# Nanobody substitutions against a Limnobacter DsrE family protein

The target, a DsrE family protein from Limnobacter: MNVIRVIFHVSDADKWPVALANVQNLLHAASDASSDVHLLANSGAVAFLNQASNQEQLQRMRNLTELGAQFLVCANSLKGHGISQDEVPEWMTIVPVGVLTLIDRQSQGFAYIKP

The starting nanobody (VHH): QVQLVESGGGLVQAGGSLRLSCAASGNISSFYRMGWYRQTPGSQRELVATILISPSGSAGNTNYVDSVKGRFTISGDNAKNTVYLQMSSLKPEDTAVYYCNLRVFPKYESGENNYWGQGTQVTVSS

Predicted complex (target, then binder):
């Protein structure tokens, strides 16, 4: 079985439902294989952290992390939305510059998917 | 850097049991996922079992490939940075090299996050 390496780029908050569904389907299809599934949130996608009604989305994201997905959040985007890094869940990873992370993952052979 | 050391492999008759251990050296202060994969010659590694572990050491969700459900159990001992794979009702089809895997989910990205052990052979004779 092939190792799947992919980074999903979410830059708009309204794309989270489709992005999370795609990741869930991918992890299910690859359940018997090693995989590197990352999601990078930048720009407006980080705004979900400010929403009072984000618990269902956070629970879904936590479930995907438990299945091996890695959530990455751009520090510059957090700053631009007035979100403290302390407000980011402990199981998410903060990266300094989101677009540099996207470049880095692609240089490592990750497929790029923007839902 | 994290290094993984597997132990507990060996030769066992079908229907028998083995317990694999994987000890992680180094400091892990974040969420991490440990697991076992197995490989036969000419094939790619396949998932066997995984467990997610919090920074406080609480074991979270476990996952198993269908062929081992009910026979294998993964567990963790956070005081020793060690996970175990208890294998029961072993079948000749379980014969493989078993590799420990560790994936770290750090709060701030730094360095390597995905580690593999050197492997331990499990042989189940009929």
């Amino acid at each position: 079985m092939n190792v799947i390496r992919v980074i999903f780029h979410v830059s708009d908050a309204d794309k989270w439902p489709v992005a999370l569904a795609n990741v869930q389907n991918l992890l299910h299809a690859a359940s018997d294989a090693s995989s590197d599934v990352h999601l990078l949130a930048n720009s407006g996608a980080v705004a979900f952290l400010n929403q009072a009604s984000n618990q269902e989305q956070l629970q879904r994201m936590r479930n995907l992390t438990e299945l091996g997905a890695q959530f990455l959040v751009c520090a510059n985007s957090l700053k631009g939305h007035g979100i403290s890094q302390d407000e980011v869940p402990e199981w998410m990873t903060i990266v300094p510059v989101g677009v540099l992370t996207l470049i880095d993952r692609q240089s490592q052979g990750f497929a790029y998917i923007k839902p | 850097q994290v290094q993984l050391v597997e132990s507990g492999g060996g030769l066992v008759q079908a229907g028998g049991s083995l317990r694999l251990s994987c000890a992680a050296s180094g400091n892990i202060s974040s969420f991490y996922r440990m697991g076992w994969y197995r490989q036969t010659p000419g094939s790619q590694r396949e998932l066997v079992a995984t467990i997610l572990i919090s920074p406080s050491g609480s074991a979270g969700n476990t996952n198993y490939v269908d062929s081992v459900k009910g026979r294998f159990t993964i567990s963790g001992d956070n005081a020793k940075n060690t996970v175990y794979l208890q294998m029961s009702s072993l079948k000749p089809e379980d014969t493989a090299v078993y590799y420990c895997n560790l994936r770290v989910f750090p709060k701030y990205e730094s360095g390597e996050n995905n580690y593999w052990g050197q492997g331990t052979q499990v042989t189940v004779s009929s």

The site on the target includes a helical patch (R62, T65, E66, L67), strand residues (D36, Q70, T93 to V95), neighbouring loops (S31 to S35, G68, V88 to M92), and Q85 and R105, both in helices. The binder's CDR1 and CDR2 lie around the helical patch and W91, while CDR3 reaches the strands. Numbering is sequential along each chain, with no antibody scheme.

All structures and binding changes here are computed, not measured in the lab. Each mutant is built on and compared with the template, meaning the best design so far.

## Y108->S

Binder Y108, in CDR3, hydrogen-bonds to target Q85 and packs against I94. Y108->S is predicted to be a large loss for binding. The mutant has no reliable pose from which to read contacts. Serine keeps a hydroxyl, but probably cannot reach Q85 or cover I94. The template stays.

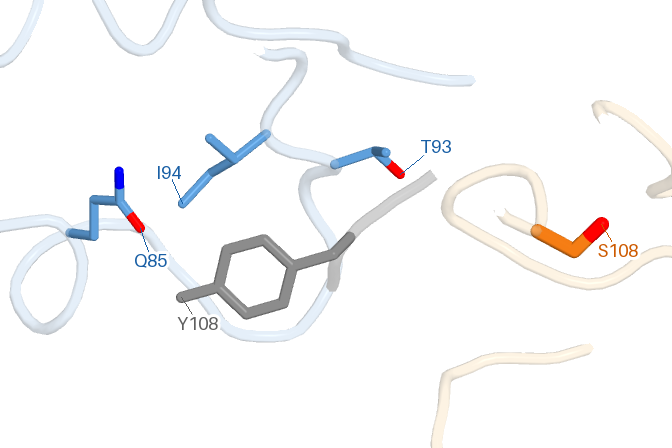
Y108->S overlaid on the template's pose near target Q85, T93 and I94, with the old side chain gray, the new one orange and target residues blue. Throughout, dashed lines are the polar contacts of just the one model drawn; only those that persist from model to model count as bonds in the text.

## Y108->G

Glycine removes the side chain that touches target Q85 and I94 altogether. Y108->G is likely detrimental to binding relative to the template, though less so than serine. Again the binder cannot be placed with confidence. Losing the ring and adding loop flexibility could both hurt, but nothing here explains why glycine costs less. Y108 is kept.

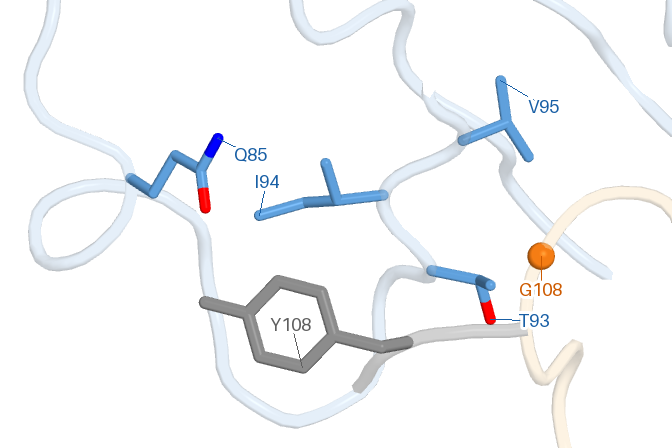
Y108->G overlaid on the template's pose near target Q85, T93, I94 and V95.

## K107->R

Binder K107, in CDR3, hydrogen-bonds to the backbone of target Q85 and V88, packs against I94, and pairs its own backbone with that of I94. With K107->R, predicted affinity increases greatly.

Arginine keeps those hydrogen bonds, adds the backbone of P89, and packs against V88 instead of I94. Its broad guanidinium group can donate in several directions at once, which probably suits this cluster of backbone carbonyls better than lysine's single amine. R107 joins the template.

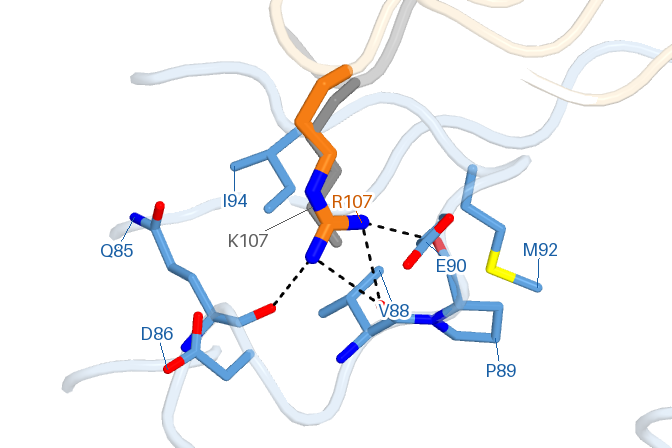
K107->R with target Q85, V88, P89, I94 and their neighbours.

## F31->Y

In the new template, binder F31 of CDR1 rests against target E90 and W91. The F31->Y interaction is predicted to keep the template's strength. Tyrosine touches the same residues and its hydroxyl finds no hydrogen-bond partner on the target, so the ring seems to do the work. F31 stays.

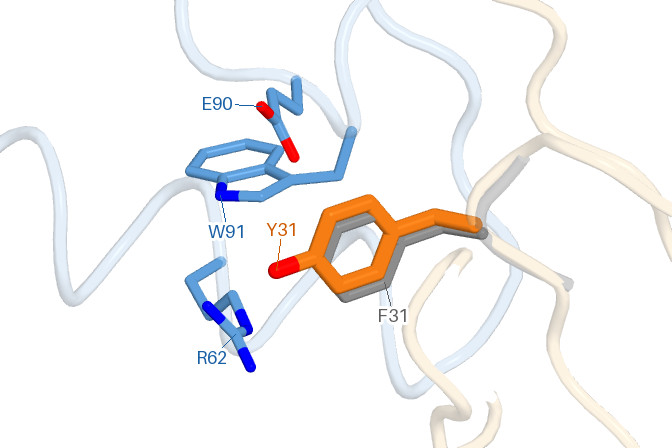
F31->Y with target R62, E90 and W91.

## F105->I

Binder F105, in CDR3, lies across target T65, G68 and Q70. F105->I is computed to be about binding-neutral. Isoleucine packs against W91 instead. Elsewhere, binder R33 loses its hydrogen bond to the E66 backbone and its contact with L67, and binder R103 leaves G68. The new hydrophobic contact may offset these losses, suggesting that a ring is optional here. The template keeps F105.

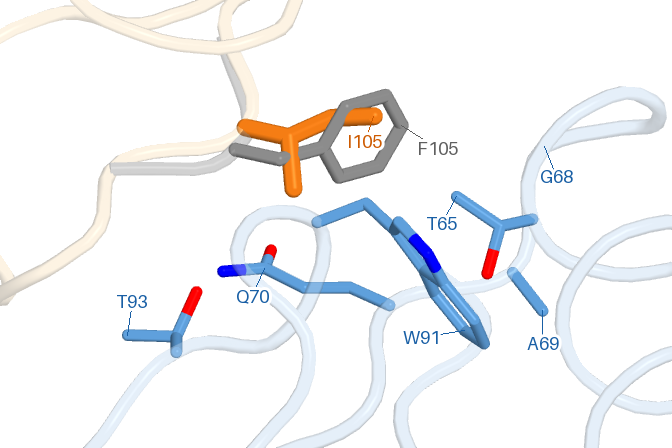
F105->I with target T65, G68, Q70, W91 and nearby residues.

## F31->L

Leucine replaces the binder ring that lies against target E90 and W91. F31->L is likely detrimental to binding relative to the template. It still touches W91 but no longer reaches E90. Since tyrosine is tolerated, a flat ring probably covers this surface better than a branched aliphatic group. F31 is retained.

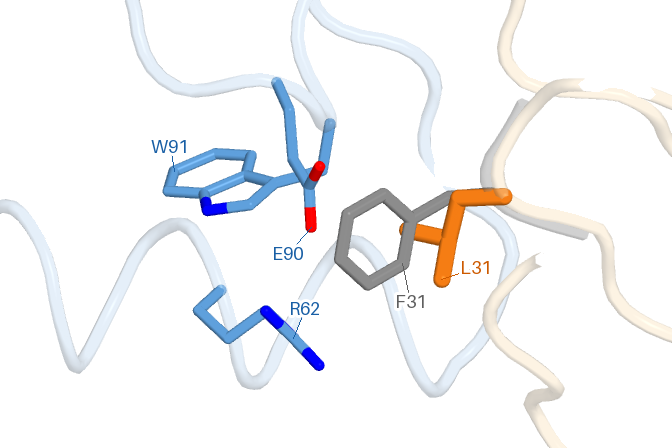
F31->L with target R62, E90 and W91.

## R33->L

Binder R33, in CDR1, hydrogen-bonds to the backbone of target E66 and packs against L67 and G68. For R33->L, predicted affinity increases over the template.

Leucine gives up those contacts and simply packs against E66, so the contacts alone do not explain the gain. One possibility is that a compact nonpolar group fits beside the helix more easily than a long charged one, which must shed water to get there. L33 is carried forward.

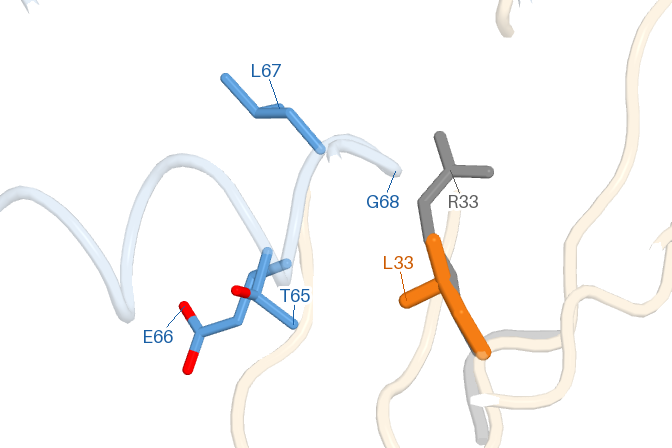
R33->L with target T65, E66, L67 and G68.

## L52->F

Binder L52, in CDR2, packs against R62 and E66 on the target helix. The L52->F interaction is predicted to gain strength over the template. Phenylalanine keeps both neighbours and adds T65. These residues are polar, but their carbon-rich portions offer a nonpolar surface along one helix face, which the ring probably covers more fully. F52 enters the template.

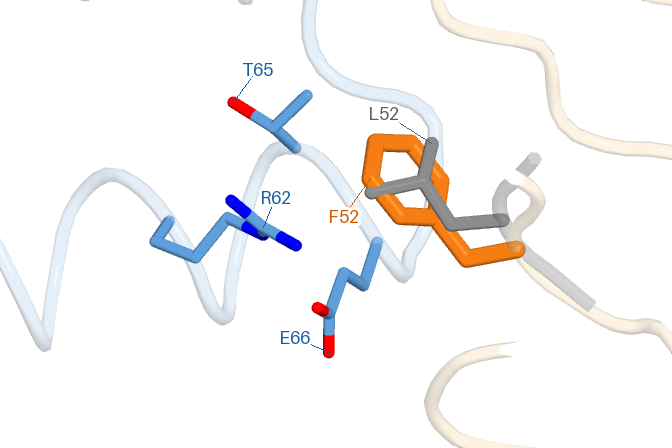
L52->F with target R62, T65 and E66.

## F52->V

Valine now replaces the binder ring spanning target R62, T65 and E66. F52->V is a large predicted loss for binding. It touches only E66 and seems too short to span the helix face. Binder F31 picks up R62 and T65, apparently without making up the difference, and a backbone hydrogen bond between binder framework residue R45 and target A33 disappears. F52 stays.

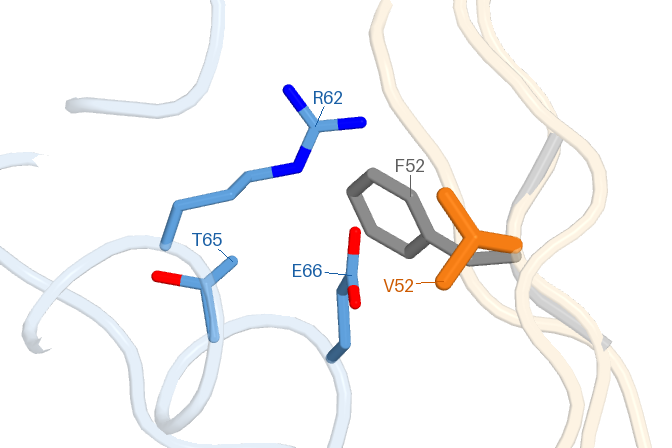
F52->V with target R62, T65 and E66.

## F31->H

Histidine puts a smaller, more polar ring where binder F31 meets target E90 and W91. F31->H is likely neutral for binding relative to the template. Both contacts survive, which supports the idea that flat shape matters more here than hydrophobicity. Binder E46 also comes close to the like-charged target D32, with no evident net cost. The template is unchanged.

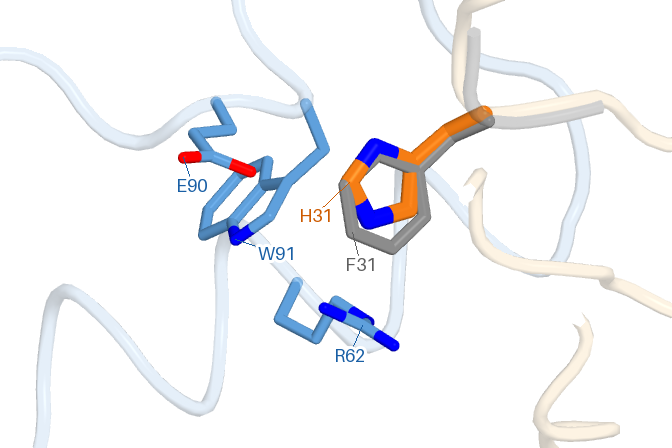
F31->H with target R62, E90 and W91.

## F31->Y with L33 and F52 present

Binder F31 still contacts target E90 and W91, but this substitution now goes into a template carrying L33 and F52. Predicted affinity for F31->Y roughly matches the template. The ring keeps both contacts. The backbone bond from binder R45 to target A33 is lost, so that bond appears dispensable and is a weak explanation for losses in other mutants. F31 stays.

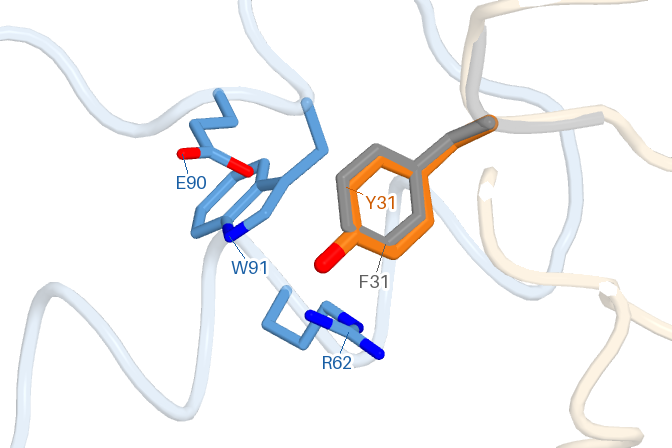
F31->Y in this template, with target R62, E90 and W91.

## L33->Y

Binder L33 sits against target E66. The L33->Y interaction is predicted to lose strength against the template.

Tyrosine packs against L67 and G68, as arginine did. Binder L47 gains a backbone bond with target D32 and binder E109 touches V95, but binder F52 loses R62, N63 loses L67, and R45 loses its bond to A33. Such scattered changes suggest that a bulky residue here nudges the binder out of its better fit on the helix. L33 is kept.

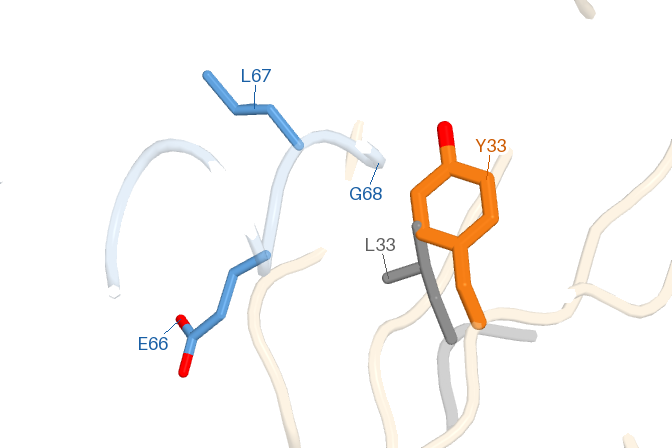
L33->Y with target E66, L67 and G68.

## R103->F

Binder R103, in CDR3, forms a salt bridge with target D36 and hydrogen-bonds to the S35 backbone. R103->F is a predicted loss for binding. Phenylalanine packs against Q70 but can make neither polar interaction, which is the likely cost. Binder L33 also leaves target E66, and the R45 bond to target A33 goes. R103 stays.

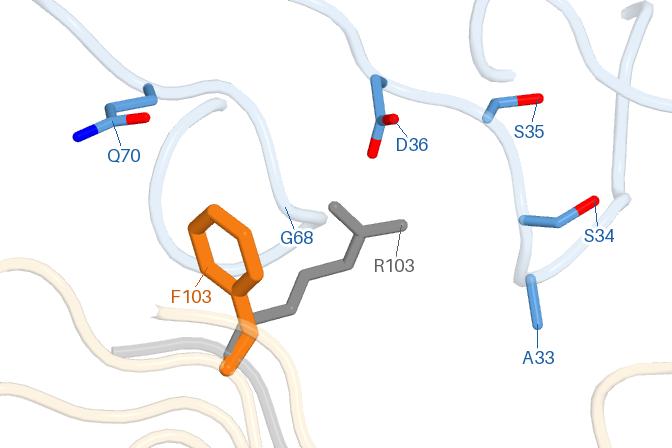
R103->F with target S35, D36, Q70 and nearby residues.

## F52->Y

This substitution adds a hydroxyl to the binder ring lying on target R62, T65 and E66. F52->Y is likely detrimental to binding relative to the template. Tyrosine keeps T65 and E66 but loses R62, while binder L33 and R45 lose their contacts with target E66 and A33. The hydroxyl gains no hydrogen bond to the target and may push the ring out of place. F52 is retained.

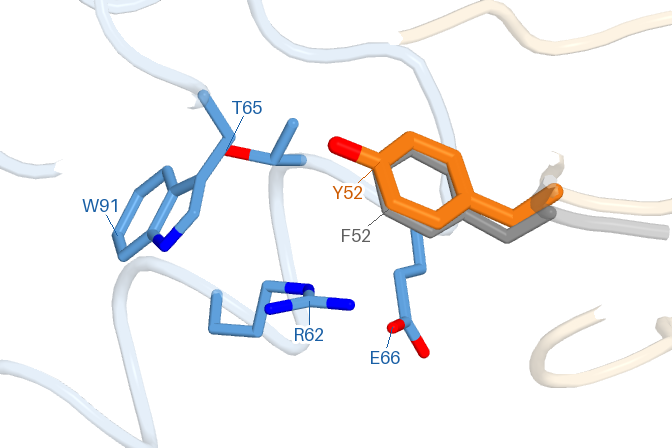
F52->Y with target R62, T65, E66 and W91.

## E109->D

Binder E109, in CDR3, forms a salt bridge with target R105. With E109->D, predicted affinity is about level with the template. Aspartate keeps the bridge and packs against V95, and binder N113 gains a hydrogen bond to target Q70. The extra contacts bring no clear benefit, and either acid seems long enough to pair with the arginine. E109 stays.

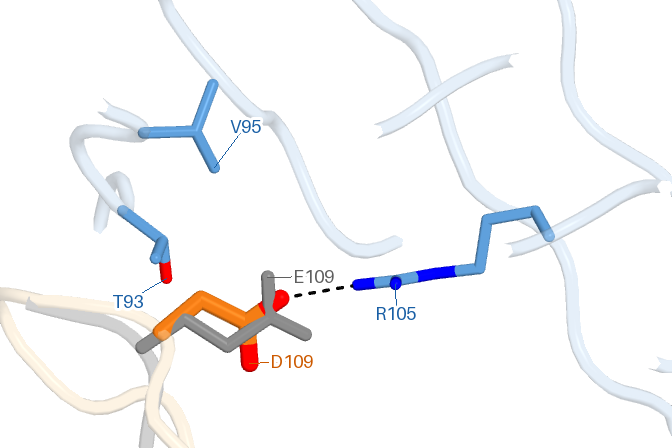
E109->D with target T93, V95 and R105.

## Y108->V

Valine puts a small hydrophobic group where binder Y108 bonds to target Q85 and packs against I94. The Y108->V interaction is predicted to be much weaker than the template's. Valine only grazes I94 and cannot bond to Q85. The binder shifts, and its L33, R45 and N63 lose target E66, A33 and L67, respectively. The tyrosine thus seems to help position the whole nanobody, and it stays.

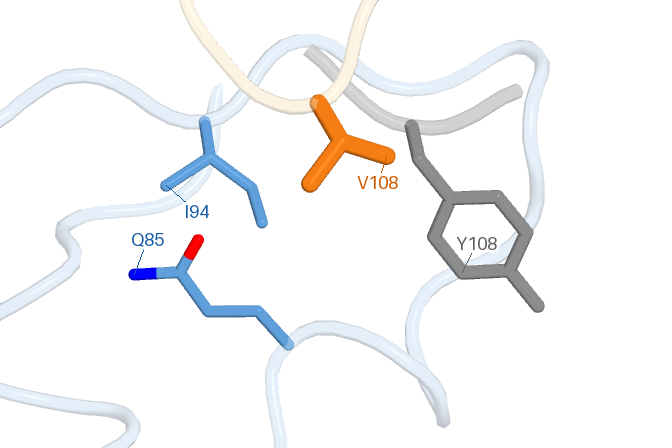
Y108->V with target Q85 and I94, the template binder overlaid on the mutant's pose.

## Y108->L

Leucine offers more nonpolar bulk than valine in place of binder Y108, the partner of target Q85 and I94. Y108->L is a large predicted loss for binding, and no dependable pose emerges. Hydrophobicity alone appears insufficient. Every replacement tried removes both the ring and its far-reaching hydroxyl, so their contributions cannot be separated. Y108 is kept.

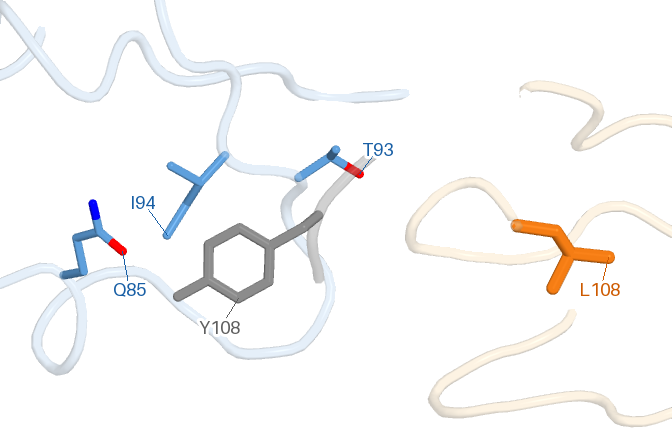
Y108->L overlaid on the template's pose near target Q85, T93 and I94.

## The resulting design

The best design overall combines K107->R, R33->L and L52->F. It is predicted to bind much better than the starting nanobody, with a confidently modelled interface.

Its sequence: QVQLVESGGGLVQAGGSLRLSCAASGNISSFYLMGWYRQTPGSQRELVATIFISPSGSAGNTNYVDSVKGRFTISGDNAKNTVYLQMSSLKPEDTAVYYCNLRVFPRYESGENNYWGQGTQVTVSS

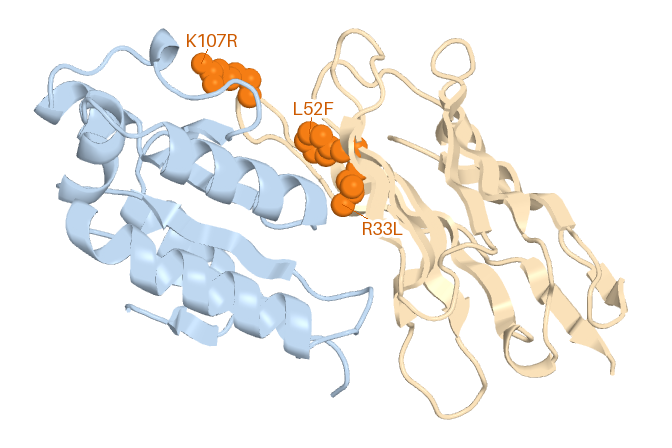
The final complex, with the target pale blue, the binder pale orange and the side chains that differ from the start as orange spheres.

## What this target wants from a binder

The predictions favor a CDR3 anchored by arginine at binder position 107, bonding to the target backbone at Q85, V88 and P89, and tyrosine at 108, meeting Q85 and I94. Backbone hydrogen bonds to target T93 and I94 accompany this anchor. Nearby, they favor keeping arginine at binder 103 opposite target D36, while either acid at binder 109 serves opposite target R105.

On the target helix, they favor phenylalanine at binder 52 across R62, T65 and E66, with compact leucine at binder 33. Binder 31 does best with a flat ring against target E90 and W91, whether F, Y or H. Binder 105 accepts phenylalanine or isoleucine.

The substitutions to avoid, by these predictions, are small or aliphatic residues at binder 108, valine or tyrosine at 52, arginine or tyrosine at 33, leucine at 31, and phenylalanine at 103.